Q: The target is the transcription elongation factor GreA from Candidatus Uhrbacteria, possibly one domain of it, and the binder is a nanobody.
Target sequence: MRVPTRKSEILAASKQQEEDLHMTPAAIERMKRDLARLLETERPEMIKEVQRTAEMGDFSENFAYQQAKHALRRINTRIMTLEDKIKRAIPITKSDGDVVALGATVVVESDGREQTFEIVGPSETNPTRGRISHLSPLGRALIGRRVGESVMLETGKSFLIRELR
Starting nanobody, the first reference: QVQLVQSGGGLVQAGGSLRLSCAASVRISSINDMGWYRQAPGKQRELVADILSNGRTNYADSGKGRFTISRDNAKNTVYLQMNRLKPEDTAVYYCHAFWLGGGGVEAWGQGTQVTVSS

This is the structural model for those sequences.
Amino acid sequence: MRVPTRKSEILAASKQQEEDLHMTPAAIERMKRDLARLLETERPEMIKEVQRTAEMGDFSENFAYQQAKHALRRINTRIMTLEDKIKRAIPITKSDGDVVALGATVVVESDGREQTFEIVGPSETNPTRGRISHLSPLGRALIGRRVGESVMLETGKSFLIRELR
Amino acid sequence: QVQLVQSGGGLVQAGGSLRLSCAASVRISSINDMGWYRQAPGKQRELVADILSNGRTNYADSGKGRFTISRDNAKNTVYLQMNRLKPEDTAVYYCHAFWLGGGGVEAWGQGTQVTVSS
Repeated sequence: MRVPTRKSEILAASKQQEEDLHMTPAAIERMKRDLARLLETERPEMIKEVQRTAEMGDFSENFAYQQAKHALRRINTRIMTLEDKIKRAIPITKSDGDVVALGATVVVESDGREQTFEIVGPSETNPTRGRISHLSPLGRALIGRRVGESVMLETGKSFLIRELR
Repeated sequence: QVQLVQSGGGLVQAGGSLRLSCAASVRISSINDMGWYRQAPGKQRELVADILSNGRTNYADSGKGRFTISRDNAKNTVYLQMNRLKPEDTAVYYCHAFWLGGGGVEAWGQGTQVTVSS
């Protein structure tokens, strides 16, 4: 963890906030599927549970009813969060150009091995699945490059761009 | 959207009584439950009593036998009668309403101070 300087951290935070709104279409579609499941299945089922526990005899001494209401509250919070994220999301569009850009999928070669990376916003990174931030050392080095170019990290590791999708 | 307006409360000596009122901006017969929570300084908000639309009532152990919740549909108001008050009943009391319309909506009143002096 690094200790921020006052001015440079303010500028970085502003830029990060803007770029955190960028999401791949796949991520946006996953959020939409989750939202649909909550709206069409989970919330209606929990509403039925709230109704059922409100009518229970001795067991409606509050515990089951309060648990069902609490669960419904959690579902509603999740719905609101997803609705806000989907509303604010800016889709990362694939580039049809010949230059690596945000949203591009890049096949690189290093030490005779190929790796596939998708250049995404910081909120969508998953190194295990090859999703790297355009702000990471490798992502920054790849942005702006073309197929056939090589990039070198400060570690000395070199990557040749084989494909741009 | 639903507004809850509280009244009552104040300072009372131990052993005394207070009646809290909570008026709703919509018909309370359409509300699945209404009731009171309280929060003492440094403590979490806790349920005191509620009344469901079917008339069933629930009370926290801390007030059972001393507190009575009731509703008046004509006045769109729910009441909490608090008898034999103790210093440990001192808290801010919040009216709460819950209804399933719109997928489970809640509203809170503005809070009213109850202070019980020994």
A: Every structure and every binding effect discussed here is computed; none has been measured.

Q: Residues are counted straight along each chain. The first edit is G104K, in the binder's CDR3. What does it do?
A: It is strongly disfavored by the calculation, so the reference stays as it is. In the reference, G104 uses its own backbone to hydrogen-bond to the target's N76, on a helix. With K104 the model settles on no reliable placement, so there are no new contacts to compare. A likely reason is size: glycine has no side chain, and lysine's long one needs room here.

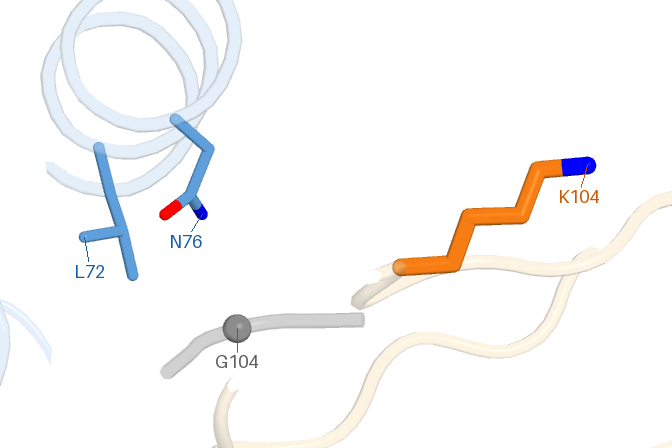
Close-up of G104K laid onto the earlier design's pose, with the old side chain gray, the new one orange, and target residues L72 and N76 blue. These views use one predicted model apiece and draw its polar contacts as dashes; the text counts only contacts that most of the models share.

Q: The next candidate combines L52M in CDR2 with L100S and G103Q in CDR3. How does it fare?
A: It is disfavored by the calculation, and the reference is kept. Before the edits, L52 rests against the target's A54 and Y65, L100 covers I47, V50 and Q51, and G103 makes a backbone hydrogen bond to N76. The candidate's binding pose is too uncertain to say what replaces them. One plausible factor is that serine is small and polar where leucine met a largely nonpolar patch, but the three edits are not separated.

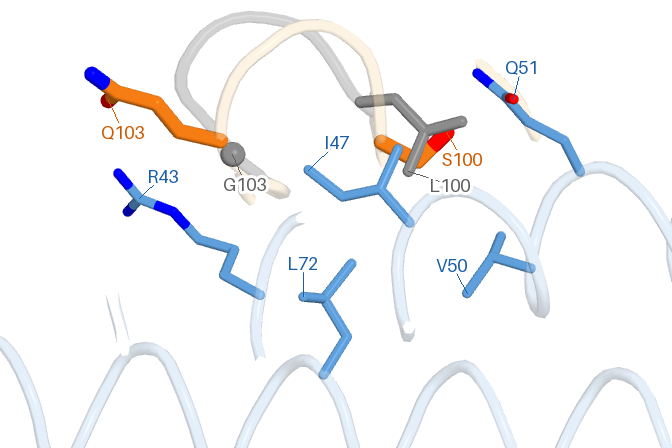
Close-up of L100S and G103Q, with target residues R43, I47, V50, Q51 and L72.

Q: Now a single CDR2 edit, N58Y. N58 lies against the target's N62, in a loop. What changes?
A: The edit is favored by the calculation, and Y58 is carried forward into the reference. Y58 still packs on N62 and now reaches the neighboring E61 as well. Because this edit stands alone, the predicted gain belongs to it. Tyrosine's larger, aromatic side chain probably covers more of this loop than asparagine can.

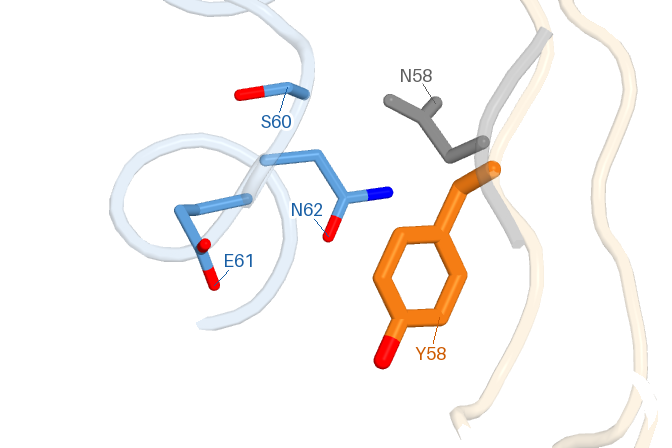
Close-up of N58Y, with target residues S60, E61 and N62.

Q: From that reference, a candidate carries Y58D, L100F and G102A. Where does it land?
A: It comes out level with the reference, which is retained. D58 keeps N62, loses E61 and gains a hydrogen bond to Q66. F100 gives up I47 but adds A54 and Y65 to V50 and Q51. At position 102, glycine's slight contact with R43 disappears. The whole pose also shifts, bringing new contacts from the binder's Y37 and R56. Gains and losses may offset each other, though the contacts cannot show which edit matters.

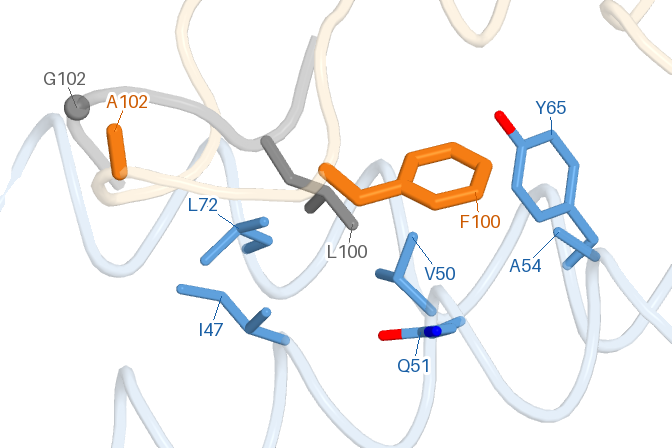
Close-up of L100F and G102A, with target residues I47, V50, Q51, A54, Y65 and L72.

Q: What about R56Y in CDR2 together with G103D and G104L in CDR3?
A: The combination is strongly disfavored by the calculation, and the reference stands. R56's side chain had hydrogen-bonded to the backbone of the target's A54 and M56 while packing on F59; G103 and G104 had both bonded to N76 through their own backbones. The candidate yields no dependable pose. Replacing two glycines with bulkier residues may crowd the N76 contact, but the share due to R56Y is unknown.

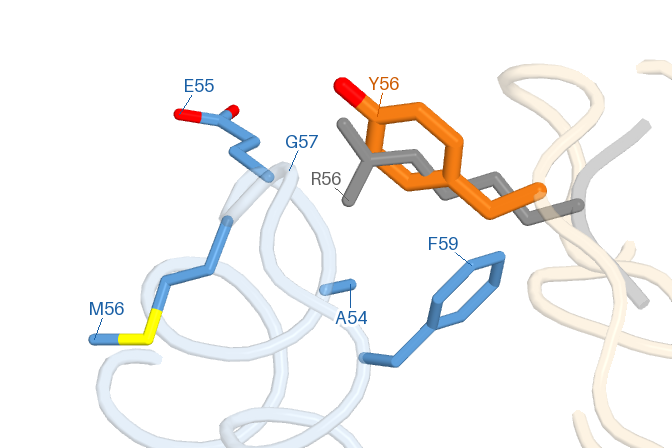
Close-up of R56Y, with target residues A54, E55, M56, G57 and F59.

Q: G104 can also be tested with a much smaller side chain, in G104S alone. Does that work?
A: It is disfavored by the calculation, less severely than G104K, and G104 remains. S104 still hydrogen-bonds to N76, now through its side chain, and also packs on L72. So the contact list looks no poorer, yet the prediction is worse. Even a small side chain may cost something at this tight spot.

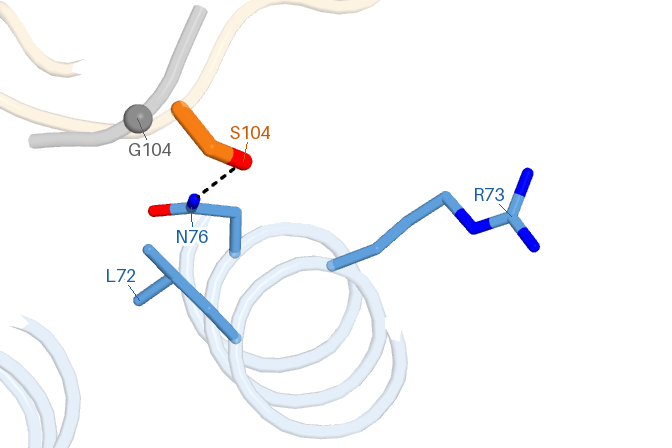
Close-up of G104S, with target residues L72, R73 and N76.

Q: The next candidate has T57L and Y58N in CDR2, plus V105P in CDR3. What is the result?
A: It is strongly disfavored by the calculation, so none of the three is adopted. Y58N removes the tyrosine that covers E61 and N62, T57 had only a marginal contact with F59, and V105 had no lasting contact at all. No trustworthy pose emerges. Proline restricts the backbone, which could disturb CDR3, but the loss cannot be assigned to one edit.

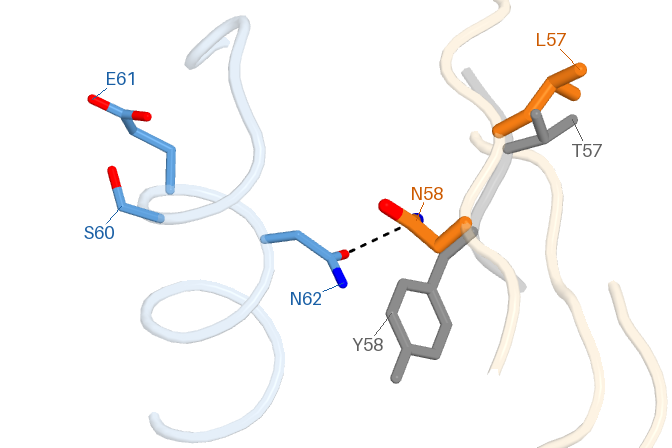
Close-up of Y58N and T57L, with target residues S60, E61 and N62.

Q: And T57R with Y58F, plus E106F in CDR3? E106 forms a salt bridge with the target's R73.
A: The calculation sees no real difference, and the reference is unchanged. R57 finds no stable partner. F58 stays on N62 but loses E61. F106 cannot form the salt bridge, being uncharged, yet it packs on both K69 and R73. That broader packing may compensate for the lost charge pairing, although the three edits are only seen together.

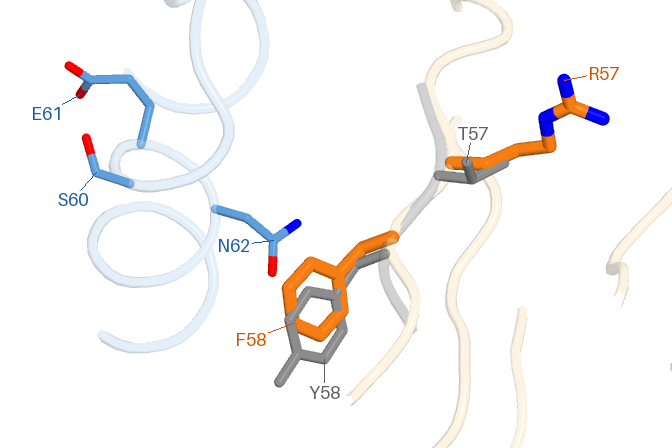
Close-up of Y58F and T57R, with target residues S60, E61 and N62.

Q: R56 touches the turn after the target's helix. What does R56K do by itself?
A: It is neutral in the calculation, and R56 is kept. K56 still hydrogen-bonds to the target backbone, at A54, E55 and M56, while the packing on F59 goes. Both side chains are long and positively charged, which probably explains why one can stand in for the other.

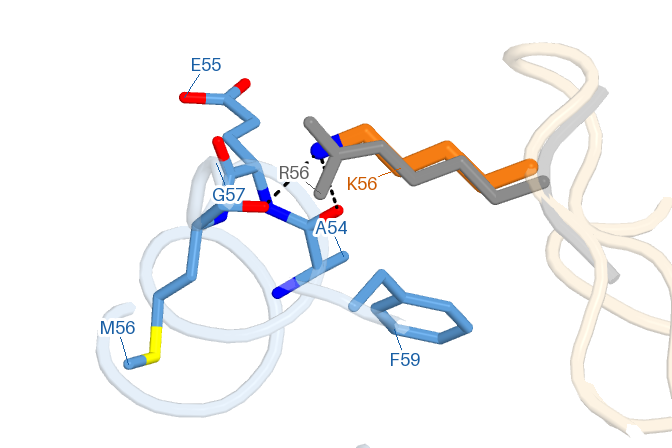
Close-up of R56K, with target residues A54, E55, M56, G57 and F59.

Q: Next come three aliphatic replacements: D50V and L52I in CDR2, and L100I in CDR3.
A: Together they are disfavored by the calculation, and the reference holds. V50 cannot replace D50's hydrogen bond to the target's Q66, because its side chain is nonpolar; only a faint contact is left. I52 keeps A54 and Y65 but loses F59, and I100 keeps I47 and Q51 but loses the target's V50. Each position gives something up, and the candidate doesn't show which loss weighs most.

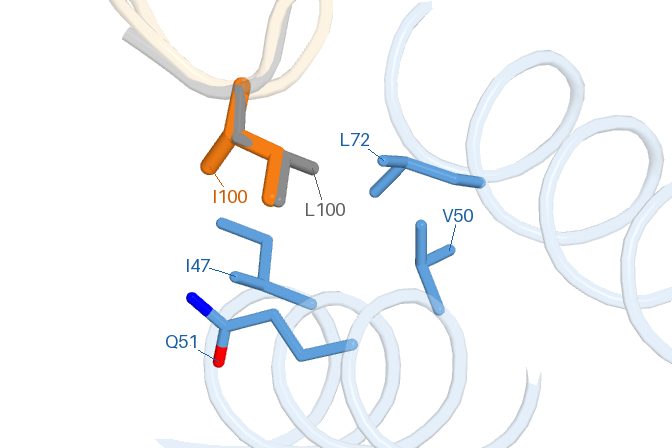
Close-up of L100I, with target residues I47, V50, Q51 and L72.

Q: What happens with G103A, G104W and E106Y, all in CDR3?
A: The set is strongly disfavored by the calculation, and nothing is carried over. The pose shifts, and positions 103 and 104 both lose their hydrogen bonds to N76. Y106 still packs on R73 but has no charge with which to form the salt bridge. Tryptophan's bulk in place of glycine is a likely contributor, though not an isolated one.

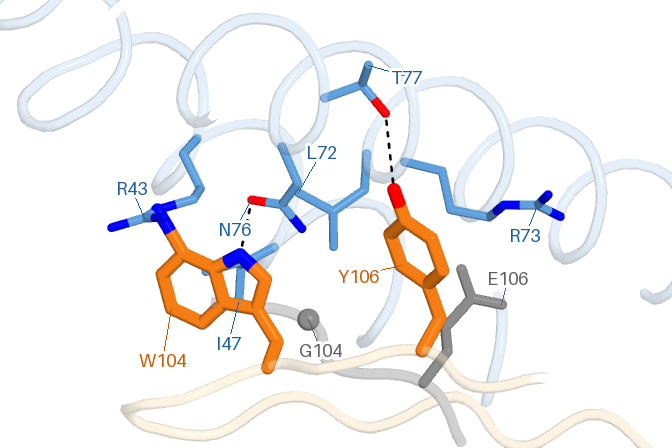
Close-up of E106Y and G104W, with target residues R43, I47, L72, R73, N76 and T77.

Q: Another CDR3 set is F98V, L100N and G104H. How is it judged?
A: It is strongly disfavored by the calculation, leaving the reference in place. F98 had packed on V50, K69 and L72, L100 on I47, V50 and Q51, and G104 had bonded to N76. The new arrangement cannot be modelled with confidence. The edits shrink one nonpolar side chain and make another polar, which probably weakens the packing, while H104 again fills a glycine position.

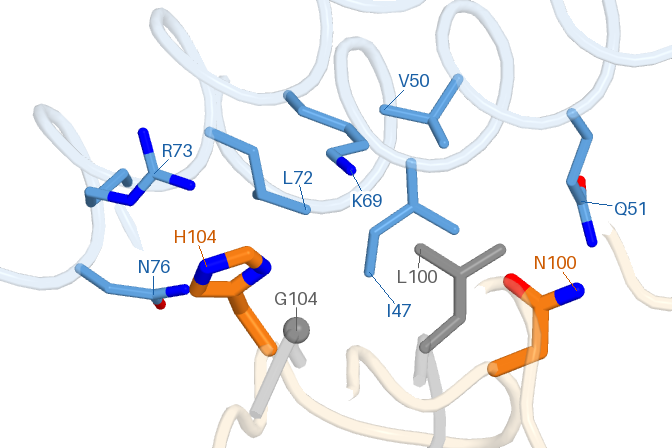
Close-up of L100N and G104H laid onto the earlier design's pose, with target residues I47, V50, Q51, K69, L72, R73 and N76.

Q: Now N32M in CDR1, T57I in CDR2 and E106D in CDR3 are made together.
A: This candidate is favored by the calculation, and all three edits enter the reference. M32 packs on the target's Y65, which N32 hardly met. D106 keeps both the packing and the salt bridge with R73, while I57 has no lasting contact. Methionine's larger, nonpolar side chain plausibly suits the tyrosine, but the gain belongs to the set.

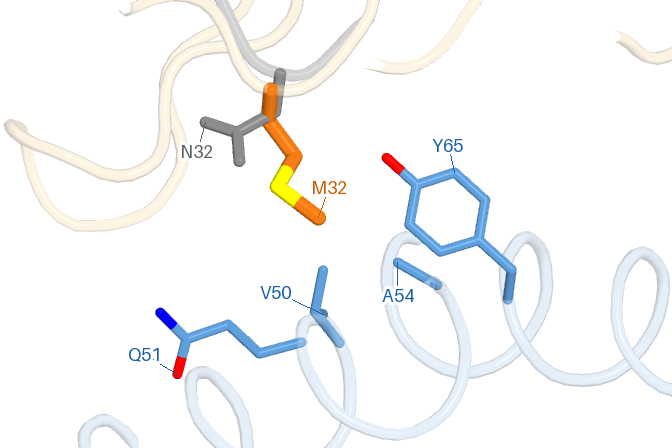
Close-up of N32M, with target residues V50, Q51, A54 and Y65.

Q: Does R56K behave differently on this new reference?
A: No, it is again neutral in the calculation, and R56 stays. This time the model shows K56 packing on E55 without the hydrogen bonds that R56 makes to the backbone of A54, E55 and M56. The contacts alone don't explain why losing those bonds costs nothing in the prediction.

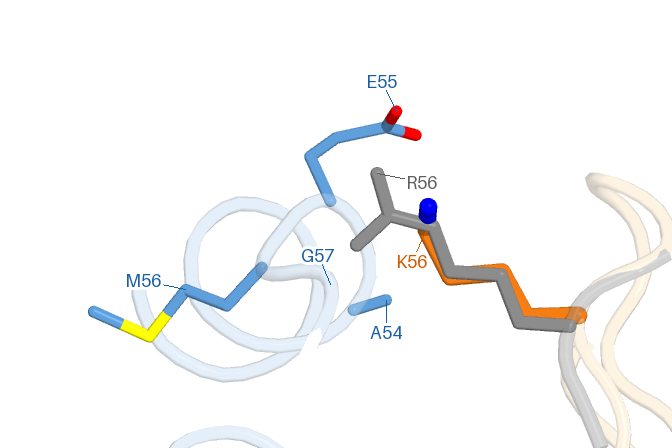
Close-up of R56K, with target residues A54, E55, M56 and G57.

Q: What of L52R and R56H in CDR2 with D106T in CDR3?
A: They are disfavored by the calculation, and the reference is retained. R52 gains hydrogen bonds to A54's backbone and to N62 and still packs on Y65. H56 keeps only the bond to M56's backbone and packs on G57. T106 loses R73 altogether, as an uncharged residue cannot form a salt bridge; that may outweigh the gains, which include F98 packing on V50. The edits remain unseparated.

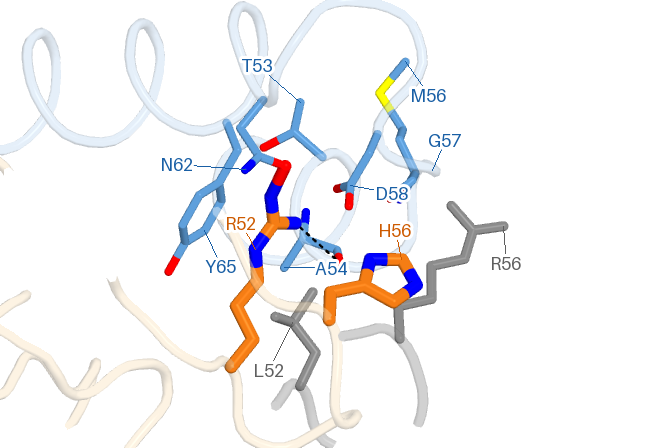
Close-up of R56H and L52R, with target residues T53, A54, M56, G57, D58, N62 and Y65.

Q: R56K returns, now joined by W99T and G101A in CDR3. Neither W99 nor G101 has a stable target contact.
A: The trio is favored by the calculation, and K56, T99 and A101 all join the reference. K56 hydrogen-bonds to the backbone of E55 and M56 and packs on E55 and F59. T99 and A101 still touch nothing steadily, and D50 loses its bond to Q66. Since R56K alone was neutral on the same reference, the gain seems to need one or both CDR3 edits, but the contacts don't say how.

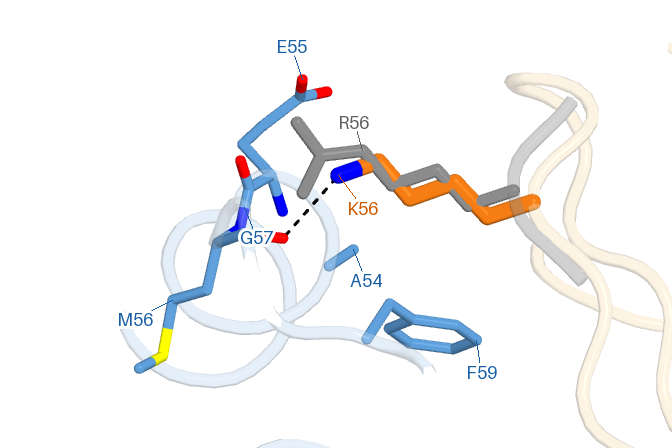
Close-up of R56K, with target residues A54, E55, M56, G57 and F59.

Q: And K56I with Y58M in CDR2, plus F98N in CDR3?
A: This candidate is strongly disfavored by the calculation, so the reference survives. The binder adopts a different pose. I56 moves to V50 and Q51, M58 leaves S60, E61 and N62 for A54 and Y65, and N98 swaps packing on K69 for contacts with R73. Isoleucine has neither lysine's charge nor its ability to hydrogen-bond, which may loosen the hold on the turn.

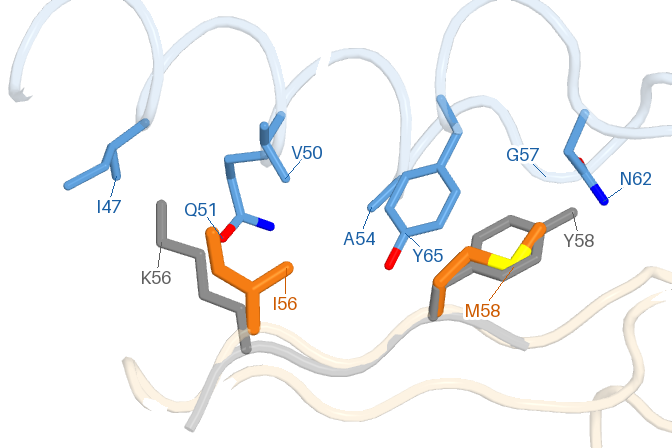
Close-up of Y58M and K56I, with the old binder laid onto the new pose and target residues I47, V50, Q51, A54, G57, N62 and Y65.

Q: Which design is best overall?
A: The reference carrying N32M, R56K, T57I, N58Y, W99T, G101A and E106D. It is predicted to be far better than the start, with moderate confidence in its modelled interface.
Final sequence: QVQLVQSGGGLVQAGGSLRLSCAASVRISSIMDMGWYRQAPGKQRELVADILSNGKIYYADSGKGRFTISRDNAKNTVYLQMNRLKPEDTAVYYCHAFTLAGGGVDAWGQGTQVTVSS

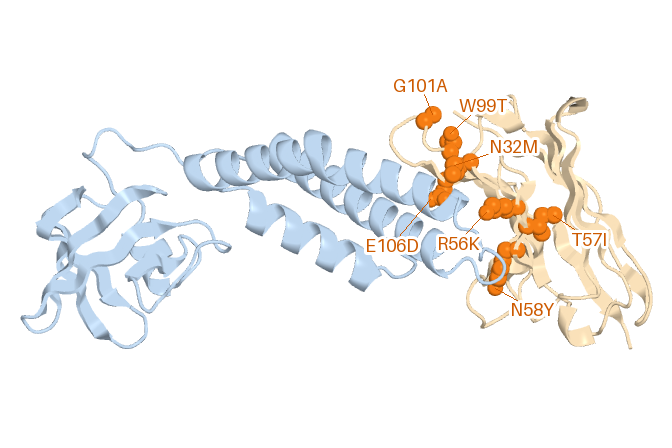
The whole final complex, with the target pale blue, the binder pale orange, and side chains that differ from the start shown as orange spheres.

Q: What, then, does this target want from a binder?
A: The predictions favor a nonpolar center with polar and charged contacts around it. L100 covers I47, V50 and Q51, and L52 meets A54, F59 and Y65. No replacement at either position improves a candidate, though all were tested in combinations; F100 was in a neutral one. F98 is also best kept on present evidence, with the same caveat.

Around that center, position 56 favors a long, positive side chain that reaches the backbone of the turn: arginine and lysine are interchangeable when tested alone. Position 58 favors tyrosine over asparagine against the loop at E61 and N62. Position 106 favors an acid facing R73, although phenylalanine appeared in a neutral combination. D33, never varied, pairs with K69 and bonds to Y65, so keeping it is reasonable. M32 adds nonpolar contact with Y65, with its own contribution unproven.

The clearest thing to avoid is a side chain at G104: lysine and serine each do worse alone, and every combination that fills this position is disfavored. G103 also looks best left as glycine, though it was only changed alongside other edits.